Researcher: The target is a core-binding (CB) domain-containing protein: MALSYNVRFWEIRERAGRRKPFMVRRWTVSGLEKSESFMTVGLADSRRSKLMTAARDGQPFDEETGLPASELRTLKQRTTWYDLAHEYIDDRWARTPGNTRRTLADALATITPALMRPGATYAEPRVLRRALYSWAFNKNAWEQEPADDWQHALDWIKHNSLPVSSLAEVDVLRRALDALSRKLDGKPASAKTARRKRAAFNEALNTVVE

The starting antibody Fv is: VH: EVKLHQSGAELVNPGASVKISCKAPGYPFKDDVVEWVKQRPGHGLEWIGEIDLNWNNGNYNEKFKDKATFTADTSSNTAYMQLSSLTSDDSAVYYCAKMNLRYWGQGTTVTVSS VL: DIELTQSPSSMYASLGERVTITCKASQDINQYLNWFQQKPGKSPKTLIYHSSTLMDGVPSRFSGSGSGQDYSLIISSLEFEDMGIYYCLQTNSFLVTFGGGTKLELK

Co-folded model of the target and the binder:
Amino acid sequence: MALSYNVRFWEIRERAGRRKPFMVRRWTVSGLEKSESFMTVGLADSRRSKLMTAARDGQPFDEETGLPASELRTLKQRTTWYDLAHEYIDDRWARTPGNTRRTLADALATITPALMRPGATYAEPRVLRRALYSWAFNKNAWEQEPADDWQHALDWIKHNSLPVSSLAEVDVLRRALDALSRKLDGKPASAKTARRKRAAFNEALNTVVE
Amino acid sequence: EVKLHQSGAELVNPGASVKISCKAPGYPFKDDVVEWVKQRPGHGLEWIGEIDLNWNNGNYNEKFKDKATFTADTSSNTAYMQLSSLTSDDSAVYYCAKMNLRYWGQGTTVTVSS
Amino acid sequence: DIELTQSPSSMYASLGERVTITCKASQDINQYLNWFQQKPGKSPKTLIYHSSTLMDGVPSRFSGSGSGQDYSLIISSLEFEDMGIYYCLQTNSFLVTFGGGTKLELK
Repeated sequence: MALSYNVRFWEIRERAGRRKPFMVRRWTVSGLEKSESFMTVGLADSRRSKLMTAARDGQPFDEETGLPASELRTLKQRTTWYDLAHEYIDDRWARTPGNTRRTLADALATITPALMRPGATYAEPRVLRRALYSWAFNKNAWEQEPADDWQHALDWIKHNSLPVSSLAEVDVLRRALDALSRKLDGKPASAKTARRKRAAFNEALNTVVE
Repeated sequence: EVKLHQSGAELVNPGASVKISCKAPGYPFKDDVVEWVKQRPGHGLEWIGEIDLNWNNGNYNEKFKDKATFTADTSSNTAYMQLSSLTSDDSAVYYCAKMNLRYWGQGTTVTVSS
Repeated sequence: DIELTQSPSSMYASLGERVTITCKASQDINQYLNWFQQKPGKSPKTLIYHSSTLMDGVPSRFSGSGSGQDYSLIISSLEFEDMGIYYCLQTNSFLVTFGGGTKLELK
């Protein structure tokens, strides 16, 4: 992520014949030009004013996205644990050996149900576990859509997974670690198994810390 | 309705092994889990475990971990359970099931002669 | 392990009668309970999952209810084809467990 304080704003540009003819254009010294298009000049003016306020308040802008730092923080705060875990699998799959892939999927499928909104309980927790383990954290399965009942469970977890920012709370981390210390039958996992799953969890978290 | 078709009845000697198949014609197993259940007359039903077809990896009831071995052939949409070191206690009807035990195969009777 | 105790173990009932079969769990199973029917020599047929959700194609005379540890299967008006053995099972835990069954016979 490369941030710049050198931001220039242009007058709103109208492009005839477009569905969204009014464009807000942003410029950074070291980045590519960025723009957003709007249905009306009023919407474009409102967006441009917000961006100019961010610059006037001293915020740096991201050179890749063109967004001010405050908006980037807001987007990262809305990212859920499930989104992070899924992206981590996508990023690491090709260089991860087969046994490690299975161990990683198992660890993430164990931790993800433990990192849900308070009081959120899926109707069929075994189906949720299967959808996570067999599809969500197995990139080889992504070539096909999940079965209908797995898709239902995956949609549910997308709406109920905690924001990644919540993982800074000690109580949330304790729930995660407690979940990783147990076997599928609820009995304590061996020390070796618990350490292995904790290592996978820690590695996934490290991909987010910047 | 999902239809699961299992292999036929088996009469086997003590100490032998048997392999039971479970096929869902026209329904791919690749994105699915197949479960296995044992039913003995007068002893009720017992969950043996499951095989994850996407990982080709089984998760077992601890009671059966040294008795049953799950495998699958995704190209033929067939799951298998092998029972080893058979004794008279293994004489039972064995079912495969899918979708959290909502759909069941017709059952495979295994009889261990003594 | 979570134990499921069905009551009664067997019963006789007349056509048109309302039948209630119960399943009691050794701990809270959060409505993760299925009911299935098995006729002699036949495979299990699921009737209800998640305590009260009727499987497609199952007659509306079947219903389920319950929460916590206590669950019921109800047949509002018994028909001849309803004879057989009824089982509950729980999926609250990784280890699936089954009730002992309730044999339903025509009076």

Modeller: Every structure and change in binding described here is predicted, not measured.

Researcher: Numbering each chain sequentially, the first step is heavy-chain Asn100Arg + light-chain Phe94Val. Asn100 in CDR-H3 hydrogen-bonds to target Arg126, and Phe94 in CDR-L3 rests against target Leu184 and Asp185. Is the variant a stronger binder than the starting baseline?

Modeller: No, it is predicted to be far weaker, with no reliable placement on the target. Arginine may repel target Arg126, and valine offers less packing surface.

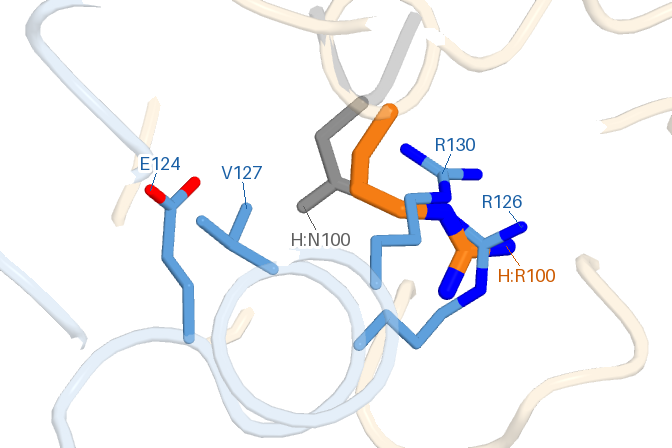
Heavy-chain Asn100Arg overlaid on the baseline pose, with the old side chain gray, the new one orange, and target Glu124, Arg126 and Arg130 blue. Here and below, any dashes link polar atoms that lie close in one sampled model; only those that persist from model to model count as bonds in the text.

Researcher: Assume heavy-chain Lys30Arg + Glu35Trp, both in CDR-H1. Lys30 grazes target Gln144, while Glu35 forms salt bridges with target Arg126 and Arg130. Does predicted binding drop?

Modeller: Yes, sharply, and the pose is uncertain. Tryptophan cannot replace the negative charge and probably crowds those arginines.

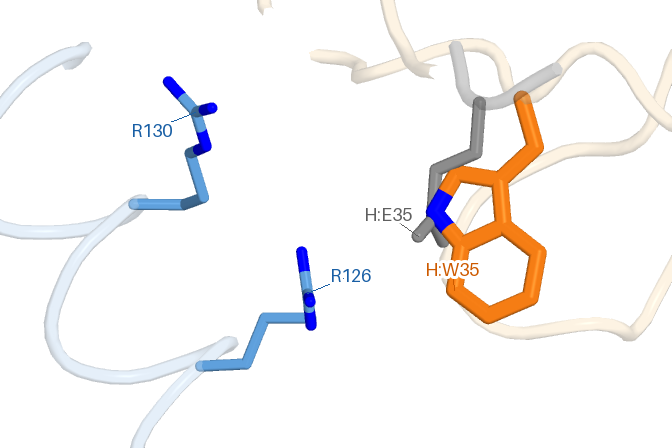
Heavy-chain Glu35Trp beside target Arg126 and Arg130.

Researcher: Next is heavy-chain Trp55Lys + light-chain Phe94Tyr. Trp55 in CDR-H2 nestles among target Trp93, Arg101, Arg102, Ala105, Tyr133 and Asn138, hydrogen-bonding to the Tyr133 backbone. Phe94 meets target Leu184 and Asp185. True or false: this costs binding.

Modeller: True, a large loss is predicted, without a dependable pose. Lysine plausibly suits this aromatic, arginine-lined pocket poorly, though the edits' effects cannot be separated.

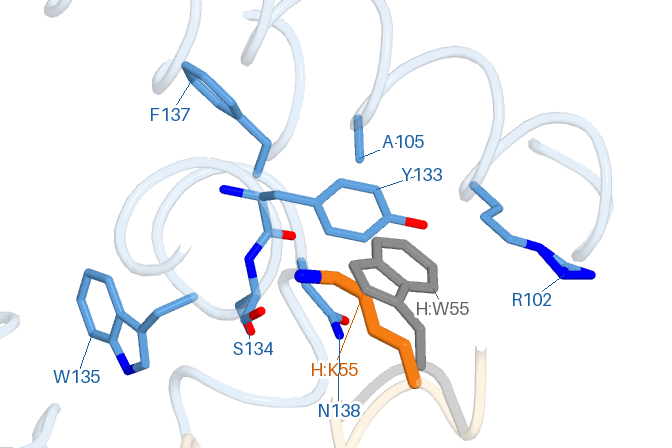
Heavy-chain Trp55Lys overlaid on the baseline pose, near target Arg102, Ala105 and Tyr133.

Researcher: In CDR-H2, Asn54 hydrogen-bonds to the backbone of target Ser134, and Asn57 leans on target Arg102. Would you expect heavy-chain Asn54Gly + Asn57His to destabilise the complex?

Modeller: No, predicted stability stays about level, and the baseline stands. Gly54 loses the bond and only skims target Asn138, while His57 stays against Arg102. Heavy-chain Lys30 gains contact with target Glu145, Pro146 and Ala147, perhaps compensating.

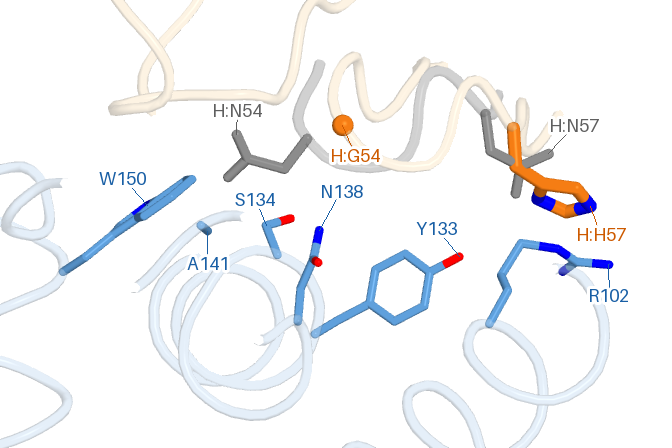
Heavy-chain Asn54Gly + Asn57His with target Arg102, Ser134 and Asn138.

Researcher: Heavy-chain Trp55Thr + light-chain Phe94Val replaces the pocket tryptophan and the ring against target Leu184. Is this stronger than the baseline?

Modeller: No, computed binding is much weaker, and no convincing pose emerges. Small branched side chains probably cannot fill the space the rings occupy.

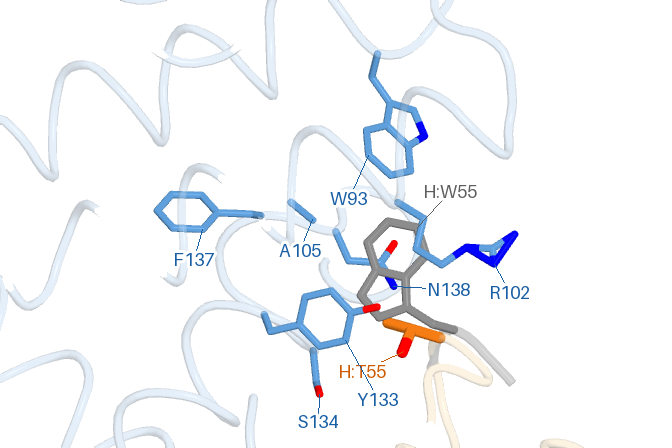
Heavy-chain Trp55Thr overlaid on the baseline pose, near target Trp93, Arg102 and Tyr133.

Researcher: Suppose heavy-chain Val33Met + Asn100Asp. Val33 in CDR-H1 lies against target Arg130, and Asn100 bonds to target Arg126. Is binding predicted to fall?

Modeller: Yes, steeply. Aspartate looks attractive beside arginines, but target Glu124 is also nearby and might repel it, while methionine may be too long. With the pose unsettled, both ideas are guesses.

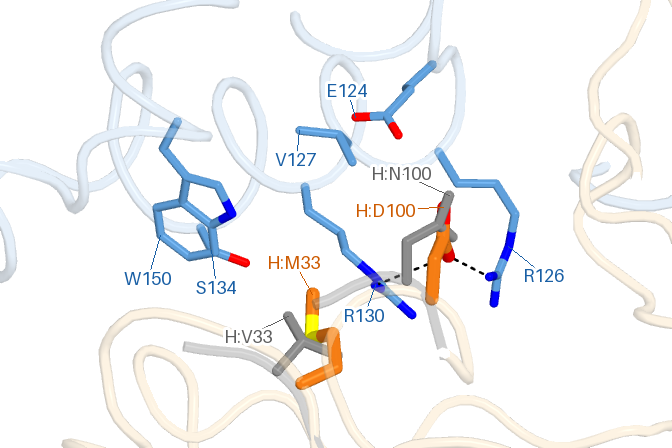
Heavy-chain Val33Met + Asn100Asp with target Glu124, Arg126 and Arg130.

Researcher: Heavy-chain Asn100Asp + light-chain His50Leu changes that same partner of target Arg126, plus a CDR-L2 histidine brushing target Ala123. True or false: binding suffers.

Modeller: True, predicted binding declines. The new contacts are too uncertain to explain why, although the aspartate is again a suspect.

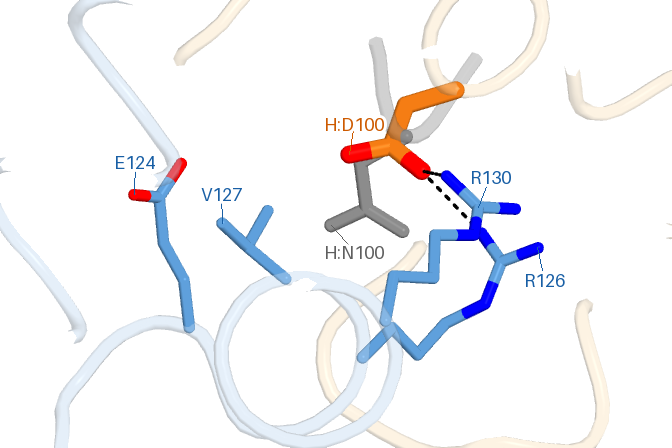
Heavy-chain Asn100Asp near target Glu124, Arg126 and Arg130.

Researcher: Would heavy-chain Asn100Asp + light-chain Val96Ile destabilise the complex? Both positions meet target Arg126, Asn100 through its hydrogen bond and Val96 in CDR-L3 only faintly.

Modeller: Yes, the complex is predicted to be less stable, with no clear binding arrangement. Heavy-chain Glu35 and Glu50 already pair with that arginine, so another acid may be surplus.

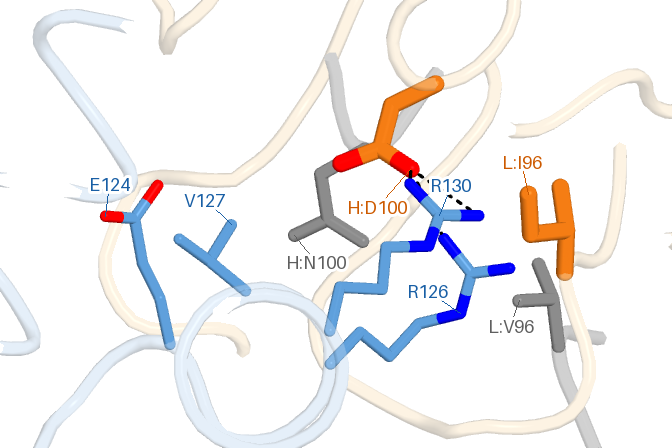
Heavy-chain Asn100Asp + light-chain Val96Ile around target Arg126 and Arg130.

Researcher: Take heavy-chain Glu35Gly + Asn59Ser. Glu35 bridges target Arg126 and Arg130, and Asn59 in CDR-H2 contacts target Leu184. Is this a stronger binder?

Modeller: No, it is modelled as weaker. Gly35 has no lasting target contact, and Ser59 scarcely reaches Leu184. Both bulky and tiny replacements for Glu35 accompany losses, suggesting that its charge matters.

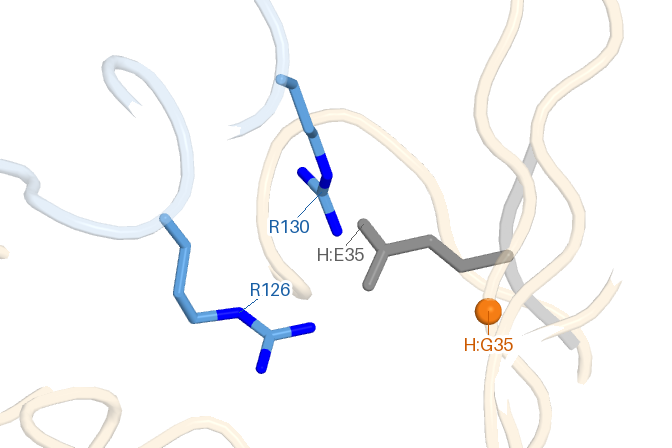
Heavy-chain Glu35Gly beside target Arg126 and Arg130.

Researcher: Assume heavy-chain Lys30Asn + light-chain Val96Trp, where the old residues lightly touch target Gln144 and Arg126, respectively. Does predicted binding drop?

Modeller: Yes, greatly, and the binder cannot be placed with confidence. Tryptophan may be too bulky beside the salt bridges to Arg126.

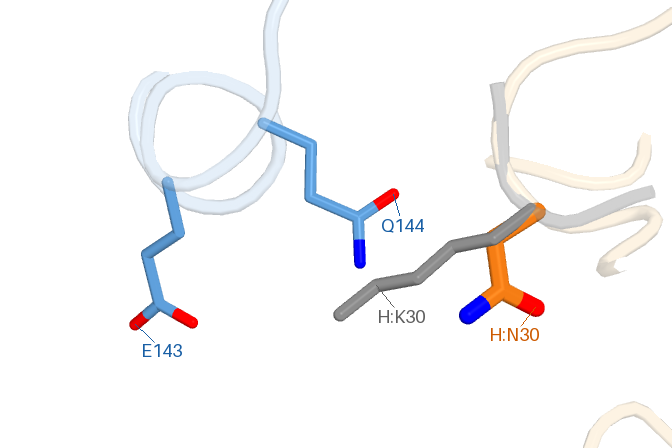
Heavy-chain Lys30Asn near target Glu143 and Gln144.

Researcher: Consider heavy-chain Asp31Glu + Asn100Asp. Asp31 in CDR-H1 skims target Gln144, Ala147 and Trp150, and Asn100 bonds to target Arg126. True or false: binding is lost.

Modeller: True, the expected loss is large, and the pose is unresolved. Every pairing with Asn100Asp has fared poorly, which suggests a preference for the neutral amide without isolating it.

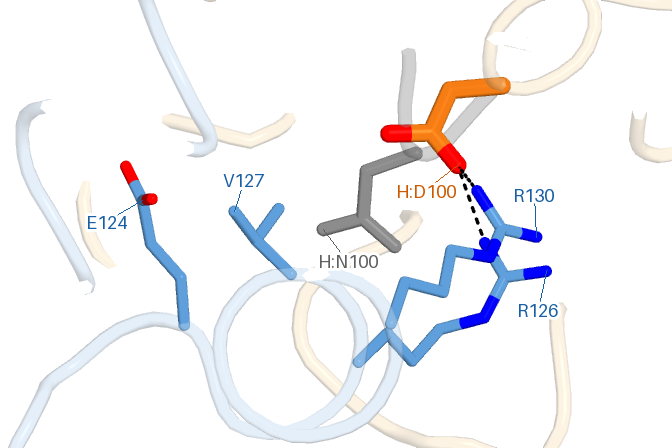
Heavy-chain Asn100Asp among target Glu124, Arg126, Val127 and Arg130.

Researcher: Would light-chain Tyr32Phe + Phe94Tyr destabilise the complex? Tyr32 in CDR-L1 hydrogen-bonds to the backbone of target Tyr122 and lies along target Ala123, Glu124 and Pro125. Phe94 contacts target Leu184 and Asp185.

Modeller: No, it is predicted to be greatly stabilised, and both edits enter the baseline. Phe32 keeps only the Ala123 and Glu124 contacts. Tyr94 sits against target Arg126, Arg129 and Leu184, and its own backbone hydrogen-bonds to Arg126. Heavy-chain Asn54 loses its packing against target Ser134. A more polar ring may suit the arginines, but either edit could drive the gain. The earlier loss with Phe94Tyr may reflect its partner, heavy-chain Trp55Lys.

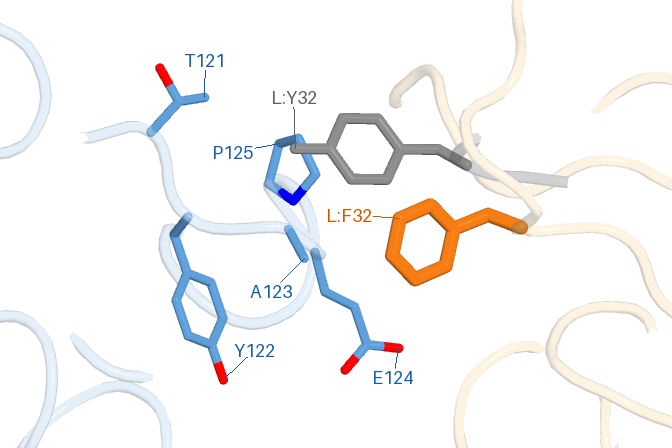
Light-chain Tyr32Phe along target Tyr122, Ala123, Glu124 and Pro125.

Researcher: Heavy-chain Lys30 now rests on target Pro146 and Ala147, and Trp55 still fills its pocket. Is heavy-chain Lys30Thr + Trp55Phe stronger than this baseline?

Modeller: No, predicted binding is weaker. Thr30 keeps only Pro146. Phe55 touches the same pocket residues and makes a backbone hydrogen bond to target Arg102, but the bond to target Tyr133 disappears. Tryptophan's larger ring and NH donor may both help.

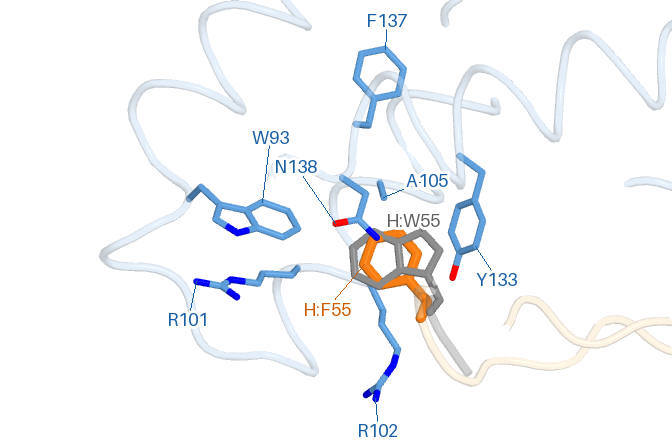
Heavy-chain Trp55Phe among target Trp93, Arg102, Tyr133 and Asn138.

Researcher: Suppose heavy-chain Trp55Leu + light-chain Thr91Lys, changing the pocket residue and a CDR-L3 threonine that grazes target Arg126. Is binding predicted to drop?

Modeller: Yes, by a wide margin, leaving no trustworthy pose. Leucine lacks the ring and its donor, and lysine may repel Arg126.

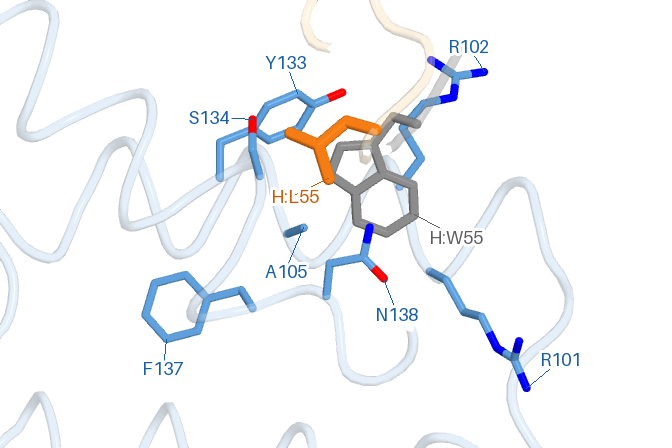
Heavy-chain Trp55Leu overlaid on the baseline pose, near target Arg101, Arg102 and Tyr133.

Researcher: Now heavy-chain Asn57Tyr + light-chain Val96Ala. In this baseline, Asn57 touches target Arg102 and hydrogen-bonds to target Tyr133, while Val96 presses against target Arg126. True or false: this costs binding.

Modeller: False, it gains predicted binding, and both edits are carried forward. Tyr57 lies against Arg102 and hydrogen-bonds to it instead of Tyr133, while Ala96 hardly reaches Arg126. Heavy-chain Asn54 regains its packing on target Ser134, and heavy-chain Glu50 loses its salt bridge to Arg126. Pairing tyrosine with arginine may outweigh the losses, though neither edit is isolated.

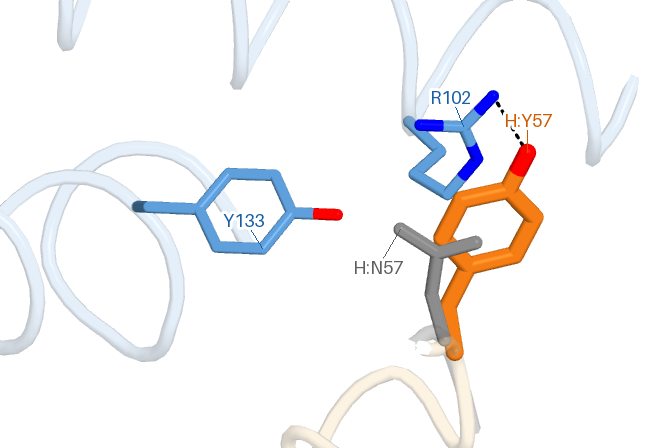
Heavy-chain Asn57Tyr with target Arg102 and Tyr133.

Researcher: Would heavy-chain Asp32Thr + light-chain Phe32Leu destabilise the complex? Asp32 in CDR-H1 brushes target Trp150, and Phe32 covers target Ala123 and Glu124.

Modeller: No, computed stability is about the same, so the baseline stays. Thr32 skims target Ser134 and Trp150, and Leu32 retains Glu124. Heavy-chain Lys30 gains contact with target Pro146 and Ala147, but heavy-chain Asp31 nears the like-charged target Asp149, and heavy-chain Asn54 loses its Ser134 packing. These shifts may cancel.

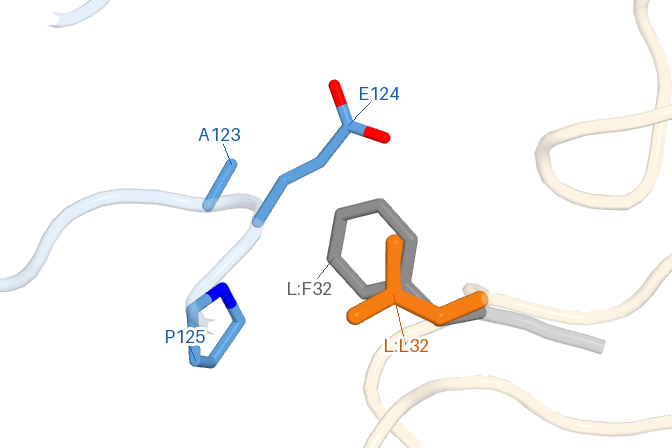
Light-chain Phe32Leu beside target Ala123, Glu124 and Pro125.

Researcher: Which design is best overall?

Modeller: The one carrying heavy-chain Asn57Tyr and light-chain Tyr32Phe + Phe94Tyr + Val96Ala. It has a confidently modelled interface and is predicted to bind far better than the start: VH: EVKLHQSGAELVNPGASVKISCKAPGYPFKDDVVEWVKQRPGHGLEWIGEIDLNWNYGNYNEKFKDKATFTADTSSNTAYMQLSSLTSDDSAVYYCAKMNLRYWGQGTTVTVSS VL: DIELTQSPSSMYASLGERVTITCKASQDINQFLNWFQQKPGKSPKTLIYHSSTLMDGVPSRFSGSGSGQDYSLIISSLEFEDMGIYYCLQTNSYLATFGGGTKLELK

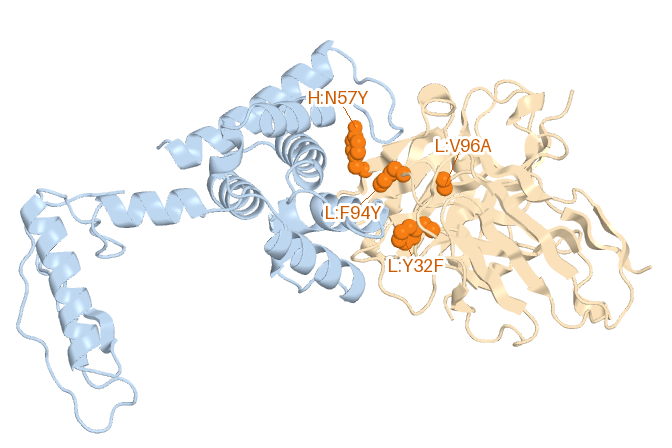
The final complex, with the target pale blue, the binder pale orange and the side chains that differ from the start as orange spheres.

Researcher: What does this target want from a binder?

Modeller: The predictions favor acidic heavy-chain Glu35 and Glu50, with neutral Asn100, facing the target's Arg126 and Arg130 patch. They also favor heavy-chain Trp55 in the pocket by target Tyr133, and tyrosines against arginines: heavy-chain Tyr57 at target Arg102, and light-chain Tyr94 at target Arg126 and Arg129. Light-chain position 32 appears to accept phenylalanine or leucine, and light-chain position 96 seems best kept small.

Since the edits come in pairs, these preferences are inferences. The predictions argue against removing the heavy-chain Glu35 charge, shrinking heavy-chain Trp55, putting either charge at heavy-chain position 100, or crowding target Arg126 with tryptophan or positive side chains.